# Fitting an antibody to a helix-turn-helix protein

How does an antibody hold a surface that mixes long, charged side chains with small nonpolar patches and exposed loop backbone? Charges need partners, nonpolar groups favor burial, and backbone accepts only well-placed hydrogen bonds. That is the problem posed by our target, a helix-turn-helix protein from Xanthobacteraceae, possibly one domain of a larger protein.

The target sequence: MQFPPVSVRQIAAACALLGLTRSELSARAGVEDAILAGLDRAPPDDILIETLRQTLEAAGVDFIDGGAPGVRLRPPPEGLRADQLNASNDG

The starting antibody Fv: VH: QVQLVQSGAEVKKPGSSVKVSCKASGGTFRNLDISWVRQAPGQGLEWMGGIFPISGVTNYAQKFQGRVTITADESTSTAYMELSSLRSEDTAVYYCAREYFLGPSGSILDVWGQGTMVTVSS VL: QSVLTQPPSVSGAPGQRVTISCTGGNSNIGADSAIHWYQQLPGAAPKLLIYGNDKRRSGVPDRFSGSQSGTSASLAITGLQADDEADYYCQSYDSSRYLFFFGGGTQLTVL

In silico complex, binder last:
Amino acid sequence: MQFPPVSVRQIAAACALLGLTRSELSARAGVEDAILAGLDRAPPDDILIETLRQTLEAAGVDFIDGGAPGVRLRPPPEGLRADQLNASNDG
Amino acid sequence: QVQLVQSGAEVKKPGSSVKVSCKASGGTFRNLDISWVRQAPGQGLEWMGGIFPISGVTNYAQKFQGRVTITADESTSTAYMELSSLRSEDTAVYYCAREYFLGPSGSILDVWGQGTMVTVSS
Amino acid sequence: QSVLTQPPSVSGAPGQRVTISCTGGNSNIGADSAIHWYQQLPGAAPKLLIYGNDKRRSGVPDRFSGSQSGTSASLAITGLQADDEADYYCQSYDSSRYLFFFGGGTQLTVL
């Protein structure tokens, strides 16, 4: 595999963009908090990474792969504004 | 446009169970977090519980713990709420609603089903 | 246990301004959580009106506004119209327990 499907850093960025704490990710994904706390300390298995990816995509991000990996918020549902997620970034 | 369509009205006897369906359209079902809210006649809104379909994880209000079961079936894009050991005070309109997470502001219920009247009488 | 308190009823004449209060009970809910507002017209499902304390959903007239200070929030309606006659609910979310809490509701009557 030239690039992994999703990295631990992309997962952290997705949580930051969503405003999702680790304990909220644990609850949504059905993954023990201790496992999430240990993501940096051991190579995560592919099944865990895929579980977290699917959970975060369901919560409102798209993961960007390829030569410039990243993550972005999807537009909010019709009638809502995204400024709840970007209120501190007026510059 | 997410839409939620619920099953029809039900009349039940005390001690029985009811299972209300909530069919979703207009989105990717596994991404639609679903809550259930009831409203007894002349009363306020009462949150019962919800489900994250992507993982199958559920949360229930303490009052309903042990009597309510919320499930989701991705193949039919349908969520279900089953309430057991029915009593007359369970007579209410039962709504499903799509939960949306706003981040630090918490979650809202931004799309609602039409409601399902459940009447419990002997 | 968090409790959101609303007055049971408020009233106003057409064209007037009314406010509906929503007061949180403790710091777990009121101090760090946004308040959201729903309108329920007679015989209808509730619908989201205001979210994140003060954001109007698209299509909601600007005569509806929300505000928050401390553990208290307010929904204000100016230019009151007969069609505003409805029940109004505030709602908060406890992210540590993943629970929704609704206020008891306020019946608005337009005289």
């Amino acid at each position: 595999m030239q690039f992994p499907p999703v990295s631990v850093r992309q997962i952290a960025a997705a949580c930051a963009l969503l405003g999702l704490t680790r304990s909220e990710l644990s609850a949504r994904a059905g993954v023990e908090d201790a496992i999430l706390a240990g993501l940096d300390r051991a190579p995560p298995d592919d099944i865990l990474i895929e579980t977290l990816r699917q959970t975060l995509e369901a919560a409102g991000v798209d993961f960007i792969d390829g030569g410039a990996p990243g993550v972005r918020l999807r537009p909010p549902p019709e009638g809502l504004r995204a400024d709840q997620l970007n209120a501190s970034n007026d510059g | 446009q997410v839409q939620l369509v619920q099953s029809g009205a039900e009349v039940k006897k005390p001690g029985s169970s009811v299972k209300v369906s909530c069919k979703a359209s207009g989105g990717t079902f596994r991404n639609l977090d679903i809550s259930w809210v009831r409203q007894a006649p002349g009363q306020g809104l009462e949150w019962m519980g919800g489900i994250f379909p992507i993982s199958g994880v559920t949360n229930y209000a303490q009052k309903f713990q042990g009597r309510v079961t919320i499930t989701a079936d991705e193949s039919t894009s349908t969520a279900y709420m089953e309430l057991s050991s029915l009593r007359s005070e369970d007579t209410a309109v039962y709504y499903c609603a799509r939960e949306y997470f706003l981040g630090p502001s918490g979650s809202i219920l931004d799309v609602w089903g039409q409601g399902t009247m459940v009447t419990v009488s002997s | 246990q968090s409790v959101l308190t609303q007055p049971p009823s408020v009233s106003g004449a057409p064209g007037q301004r009314v406010t509906i209060s929503c007061t949180g009970g403790n710091s777990n809910i009121g101090a760090d959580s946004a308040i959201h507002w729903y309108q329920q017209l007679p015989g209808a499902a509730p619908k989201l009106l205001i979210y994140g304390n003060d954001k109007r959903r698209s299509g909601v007239p600007d005569r509806f506004s929300g505000s928050q200070s401390g553990t208290s929030a307010s929904l204000a309606i100016t230019g009151l119209q007969a069609d505003d006659e409805a029940d109004y609910y505030c709602q908060s979310y406890d992210s540590s327990r993943y629970l929704f809490f609704f206020g008891g509701g306020t019946q608005l009557t337009v005289l």

Every structure and every effect on binding here is computed, not measured. Residues are numbered sequentially along each chain, with no antibody numbering scheme.

In the starting model, heavy-chain Asp33 forms a salt bridge with target Arg28, while heavy-chain Phe52 and Phe101 lie against that same arginine. Both chains also meet the target loop running from Pro77 to Arg81. We compare each variant with the parent sequence, meaning the best design up to that point.

## 1. Heavy-chain S55E, light-chain Y51W

With heavy-chain S55E and light-chain Y51W, computed binding goes down sharply. In the parent, Ser55 hydrogen-bonds to the backbone of target Arg28, while Tyr51 rests on target Leu80 and bonds to the Arg81 backbone. Both substitutions add bulk and remove a hydroxyl, so either could be responsible. The variant has no reliable pose to inspect.

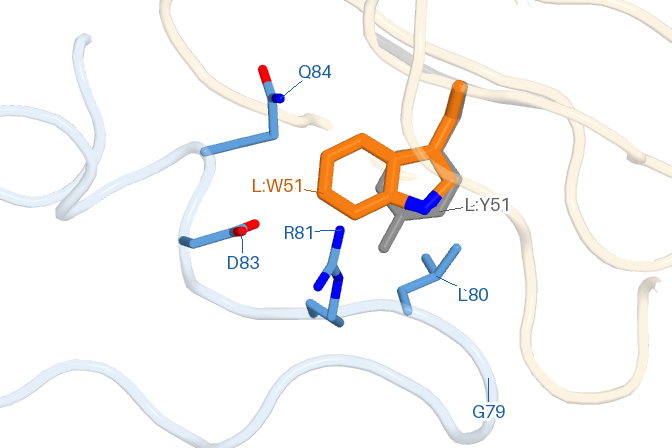
Light-chain Y51W, overlaid on the parent's pose near target Leu80 and Arg81, with the old side chain gray, the new one orange and target residues blue. Each close-up shows one of several predicted models, with close polar atoms joined by dashes; the description keeps to bonds found in a majority of the models.

## 2. Heavy-chain V57E/L102Y

Heavy-chain V57E/L102Y scores far below the parent sequence. Val57 only grazes target Ala27, Arg28 and Gly30, and Leu102 brushes target Gln84. The new charge or ring may fit poorly, but these faint contacts explain little, and the variant cannot be placed with confidence.

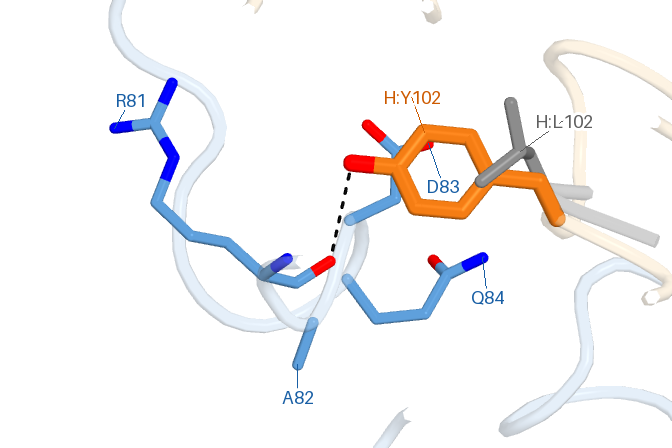
Heavy-chain L102Y beside target Arg81 through Gln84.

## 3. Heavy-chain G103F

Predicted affinity is lower for heavy-chain G103F. In CDR-H3, the glycine scarcely reaches target Leu18 and Gly19, whereas phenylalanine packs against both. However, heavy-chain Phe101 loses its contacts with target Gly19 and Arg28. The added ring seems to gain its place at a neighbor's expense.

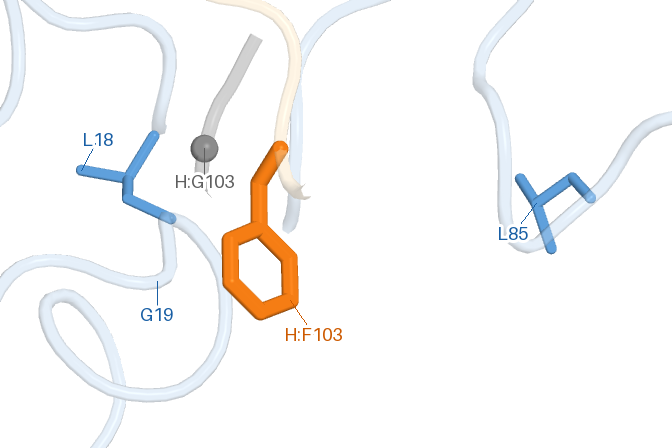
Heavy-chain G103F with target Leu18, Gly19 and Leu85.

## 4. Heavy-chain F52V/S55L

Heavy-chain F52V/S55L sends computed binding steeply down, and no dependable complex emerges. Both positions serve target Arg28: Phe52 lies against it and Ser55 bonds to its backbone. Valine lacks the broad ring face and leucine lacks the hydroxyl, though we cannot apportion the loss between them.

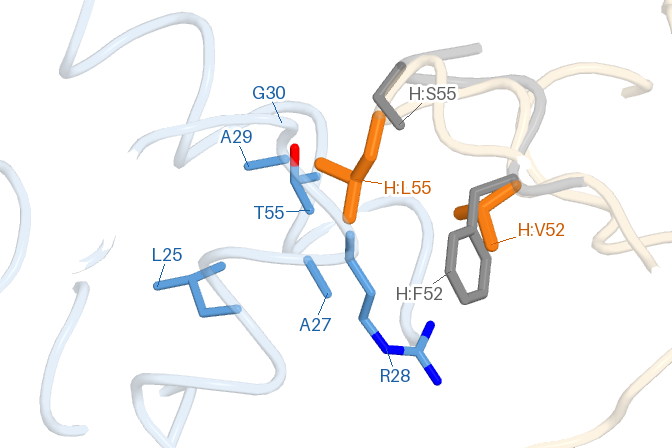
Heavy-chain F52V/S55L, overlaid on the parent's pose near target Ala27, Arg28 and Ala29.

## 5. Heavy-chain G103I, light-chain Y98H

The variant combining heavy-chain G103I with light-chain Y98H scores below the parent. Ile103 reaches target Leu18 and Leu73, but heavy-chain Phe101 leaves target Gly19, and heavy-chain Arg98 leaves target Pro77. Light-chain Tyr98 hydrogen-bonds to target Ser23 and touches Glu24 and Ala27, whereas the shorter histidine holds no lasting contact. Either substitution could contribute.

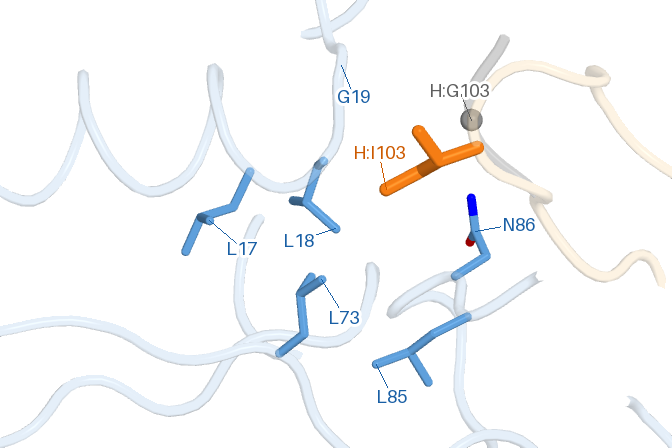
Heavy-chain G103I among target Leu17, Leu18, Gly19 and Leu73.

## 6. Heavy-chain F101Y

Computed binding goes down with heavy-chain F101Y. Phenylalanine packs against target Leu18, Gly19, Leu20, Glu24 and Arg28. Tyrosine gains a hydrogen bond to the Gly19 backbone but keeps only the packing with Leu20 and Arg28, and light-chain Tyr98 loses its bond to the target Ser23 backbone. Apparently the new hydrogen bond does not repay the lost fit.

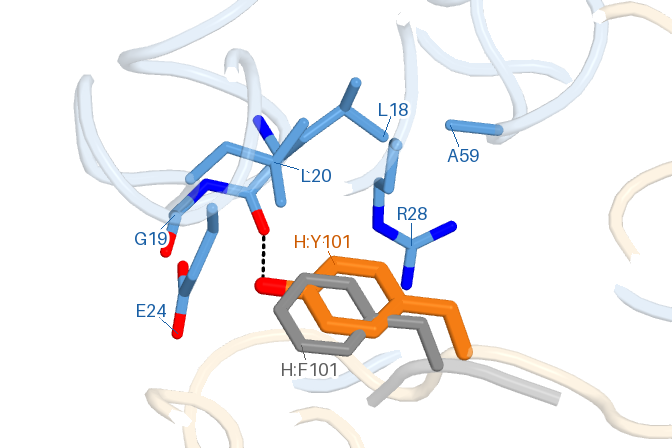
Heavy-chain F101Y with target Leu18, Gly19, Leu20, Glu24 and Arg28.

## 7. Heavy-chain G103I

For heavy-chain G103I alone, predicted affinity is much lower. The light touch of glycine on target Leu18 and Gly19 gives way to an uncertain pose. Since phenylalanine also does poorly here, the loop may need glycine's small size or backbone freedom. Why isoleucine costs less alongside light-chain Y98H is unclear.

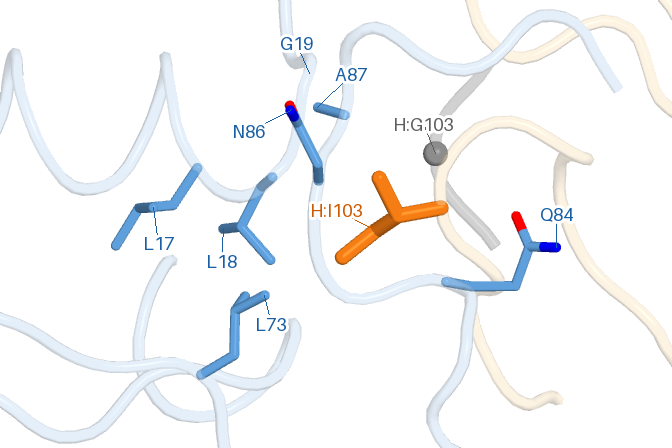
Heavy-chain G103I near target Leu18, Gly19, Leu73 and Gln84.

## 8. Light-chain G52N

Light-chain G52N leaves computed binding essentially unchanged. Neither glycine nor asparagine at this CDR-L2 position keeps a contact with the target, so the added amide has no evident partner. We still have the starting design as our parent.

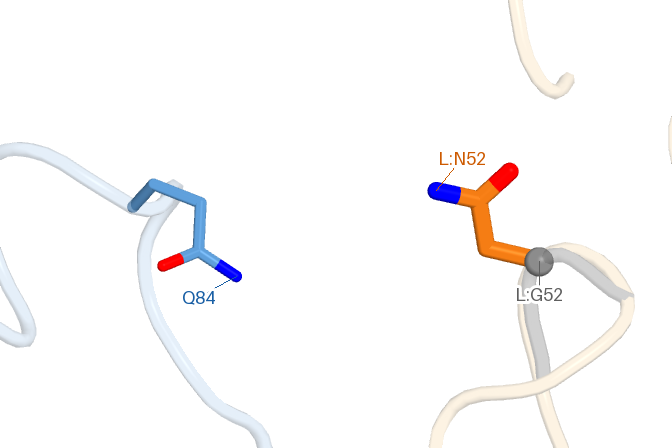
Light-chain G52N with target Gln84.

## 9. Heavy-chain L109M

With heavy-chain L109M, computed binding goes up, and this variant becomes the parent sequence. Neither residue makes steady contact with the target. Indeed, heavy-chain Arg98 loses target Pro77, and light-chain Tyr98 loses target Glu24 and its bond to the Ser23 backbone. The contacts do not explain the gain, though flexible methionine might help CDR-H3 settle.

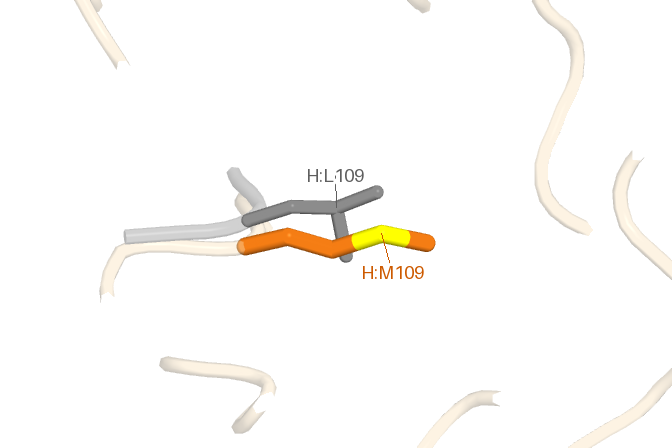
Heavy-chain L109M, with no target residue close enough to draw.

## 10. Heavy-chain F52H/S107A

Heavy-chain F52H/S107A scores well below the new parent and yields no trustworthy pose. Phe52 lies against target Arg28, which Ser107 just brushes. Histidine's smaller, more polar ring may suit arginine less well, but the loss of the serine hydroxyl could also matter.

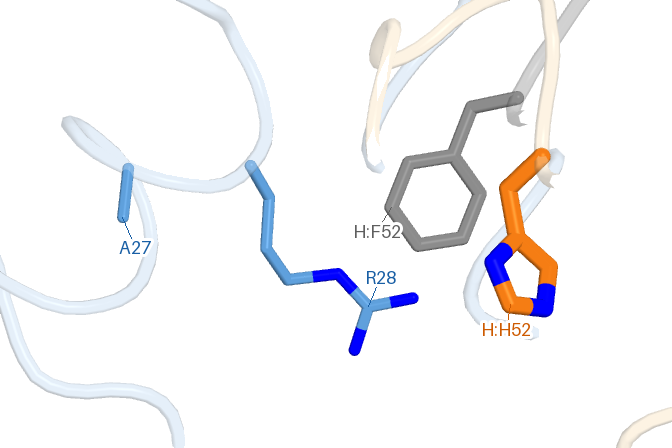
Heavy-chain F52H beside target Ala27 and Arg28.

## 11. Heavy-chain F52W, light-chain S96T

Heavy-chain F52W with light-chain S96T scores about level with the parent, which we retain. Tryptophan keeps the contact with target Arg28 and extends to Ala27, consistent with a large aromatic face suiting arginine. Thr96 gives up serine's slight contacts with target Ser23, Glu24 and Ala27. Light-chain Tyr98 engages those residues while light-chain Ser95 releases Glu24, so gains and losses may cancel.

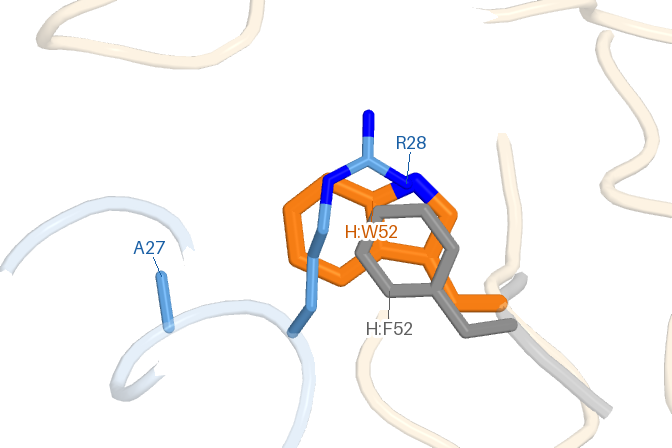
Heavy-chain F52W beside target Ala27 and Arg28.

## 12. Heavy-chain R30K/P53I

Predicted affinity is higher with heavy-chain R30K/P53I, and both substitutions join L109M in the parent sequence. Arg30 skims target Ala58, while Lys30 makes no steady contact, and neither proline nor isoleucine engages the target. Replacing proline could adjust the loop carrying heavy-chain Phe52 and Ile54, but the contacts offer no explanation, and we cannot credit either substitution alone.

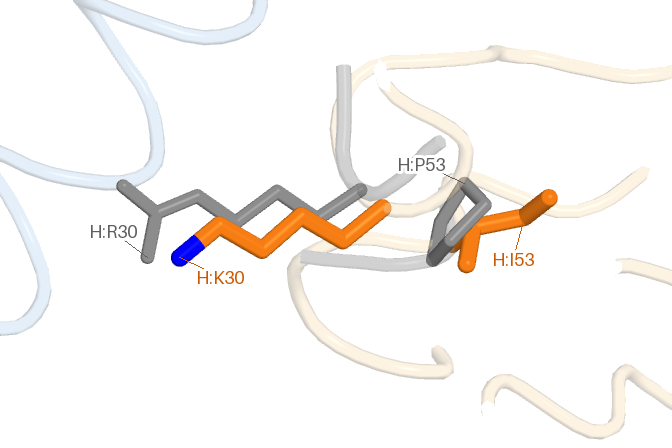
Heavy-chain R30K/P53I, with no target residue near enough to show.

## 13. Heavy-chain V57L, light-chain R57Y

Pairing heavy-chain V57L with light-chain R57Y brings computed binding down. Leucine packs on target Gly30, where valine only skims Ala27 through Gly30. Tyrosine keeps arginine's contact with target Gly79 and adds Leu80, but forfeits a hydrogen bond to the Glu78 backbone. Light-chain Tyr51 also shifts its backbone bond from target Arg81 to Leu80. Disturbed hydrogen bonding may outweigh the extra packing.

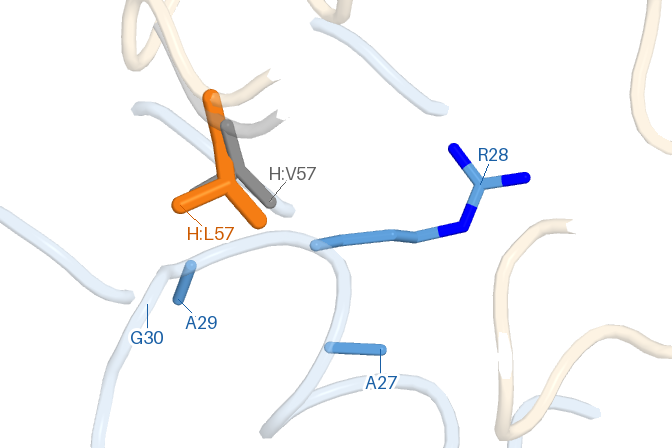
Heavy-chain V57L alongside target Ala27 through Gly30.

## 14. Heavy-chain Y100S

Heavy-chain Y100S makes predicted affinity far lower. Tyrosine lies against target Pro76, Pro77 and Leu80, whereas serine hardly reaches the last two. Light-chain Arg57 also loses its bond to the target Glu78 backbone. Proline rings pack well on aromatic faces, so the tyrosine probably supports this whole loop.

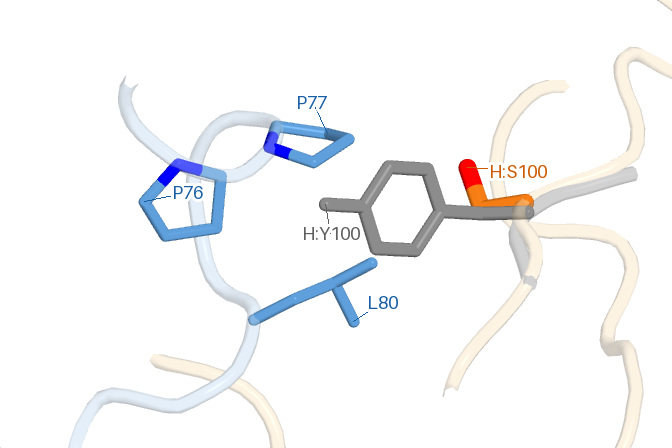
Heavy-chain Y100S with target Pro76, Pro77 and Leu80.

## 15. Light-chain R56Q

Computed binding holds roughly steady with light-chain R56Q, and the parent stays. Arginine and glutamine both only graze target Gly79, suggesting that the charge here contributes little.

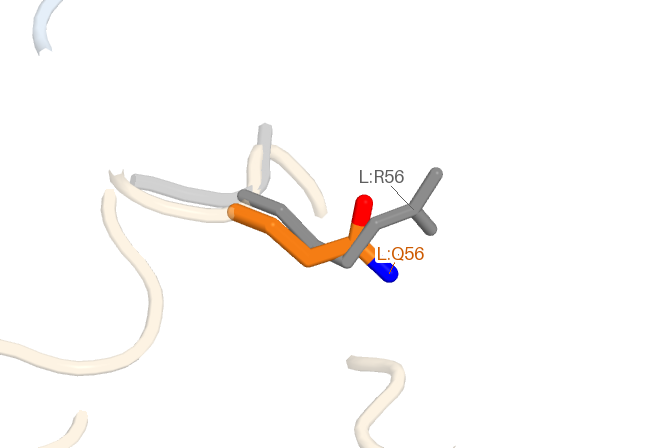
Light-chain R56Q, with no target residue within drawing distance.

The best design overall is variant 12, carrying heavy-chain R30K/P53I/L109M. It scores far above the starting antibody, and its modelled interface is confident.

Its sequence: VH: QVQLVQSGAEVKKPGSSVKVSCKASGGTFKNLDISWVRQAPGQGLEWMGGIFIISGVTNYAQKFQGRVTITADESTSTAYMELSSLRSEDTAVYYCAREYFLGPSGSIMDVWGQGTMVTVSS VL: QSVLTQPPSVSGAPGQRVTISCTGGNSNIGADSAIHWYQQLPGAAPKLLIYGNDKRRSGVPDRFSGSQSGTSASLAITGLQADDEADYYCQSYDSSRYLFFFGGGTQLTVL

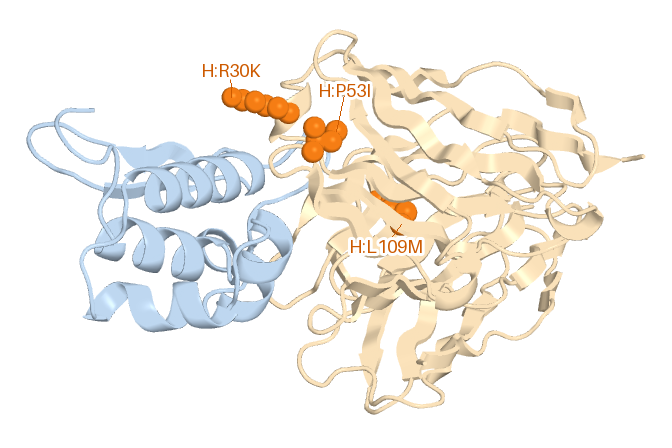
The final complex, with the target pale blue, the antibody pale orange and the side chains that differ from the start as orange spheres.

## What this target wants

Around target Arg28, the predictions favor an acid at heavy-chain 33, a large aromatic at 52, a small hydrogen-bonding residue at 55 and phenylalanine at 101. Heavy-chain Ile54 adds nonpolar packing on target Gln54, Thr55 and Ala58. The roles of Asp33 and Ile54 rest on modelled contacts alone, and positions 52 and 55 change only in paired substitutions.

Along the target's proline-rich loop, they favor an aromatic ring at heavy-chain 100, with light-chain Tyr51, Arg57 and Ser58 bonding to the backbone. They argue against shrinking heavy-chain Tyr100, adding a hydroxyl to Phe101 or putting bulk at Gly103.

The predicted gains come from heavy-chain Met109 and the Lys30/Ile53 pair, none of which steadily touches the target. The models therefore favor keeping the contact residues and exploring the positions that support them.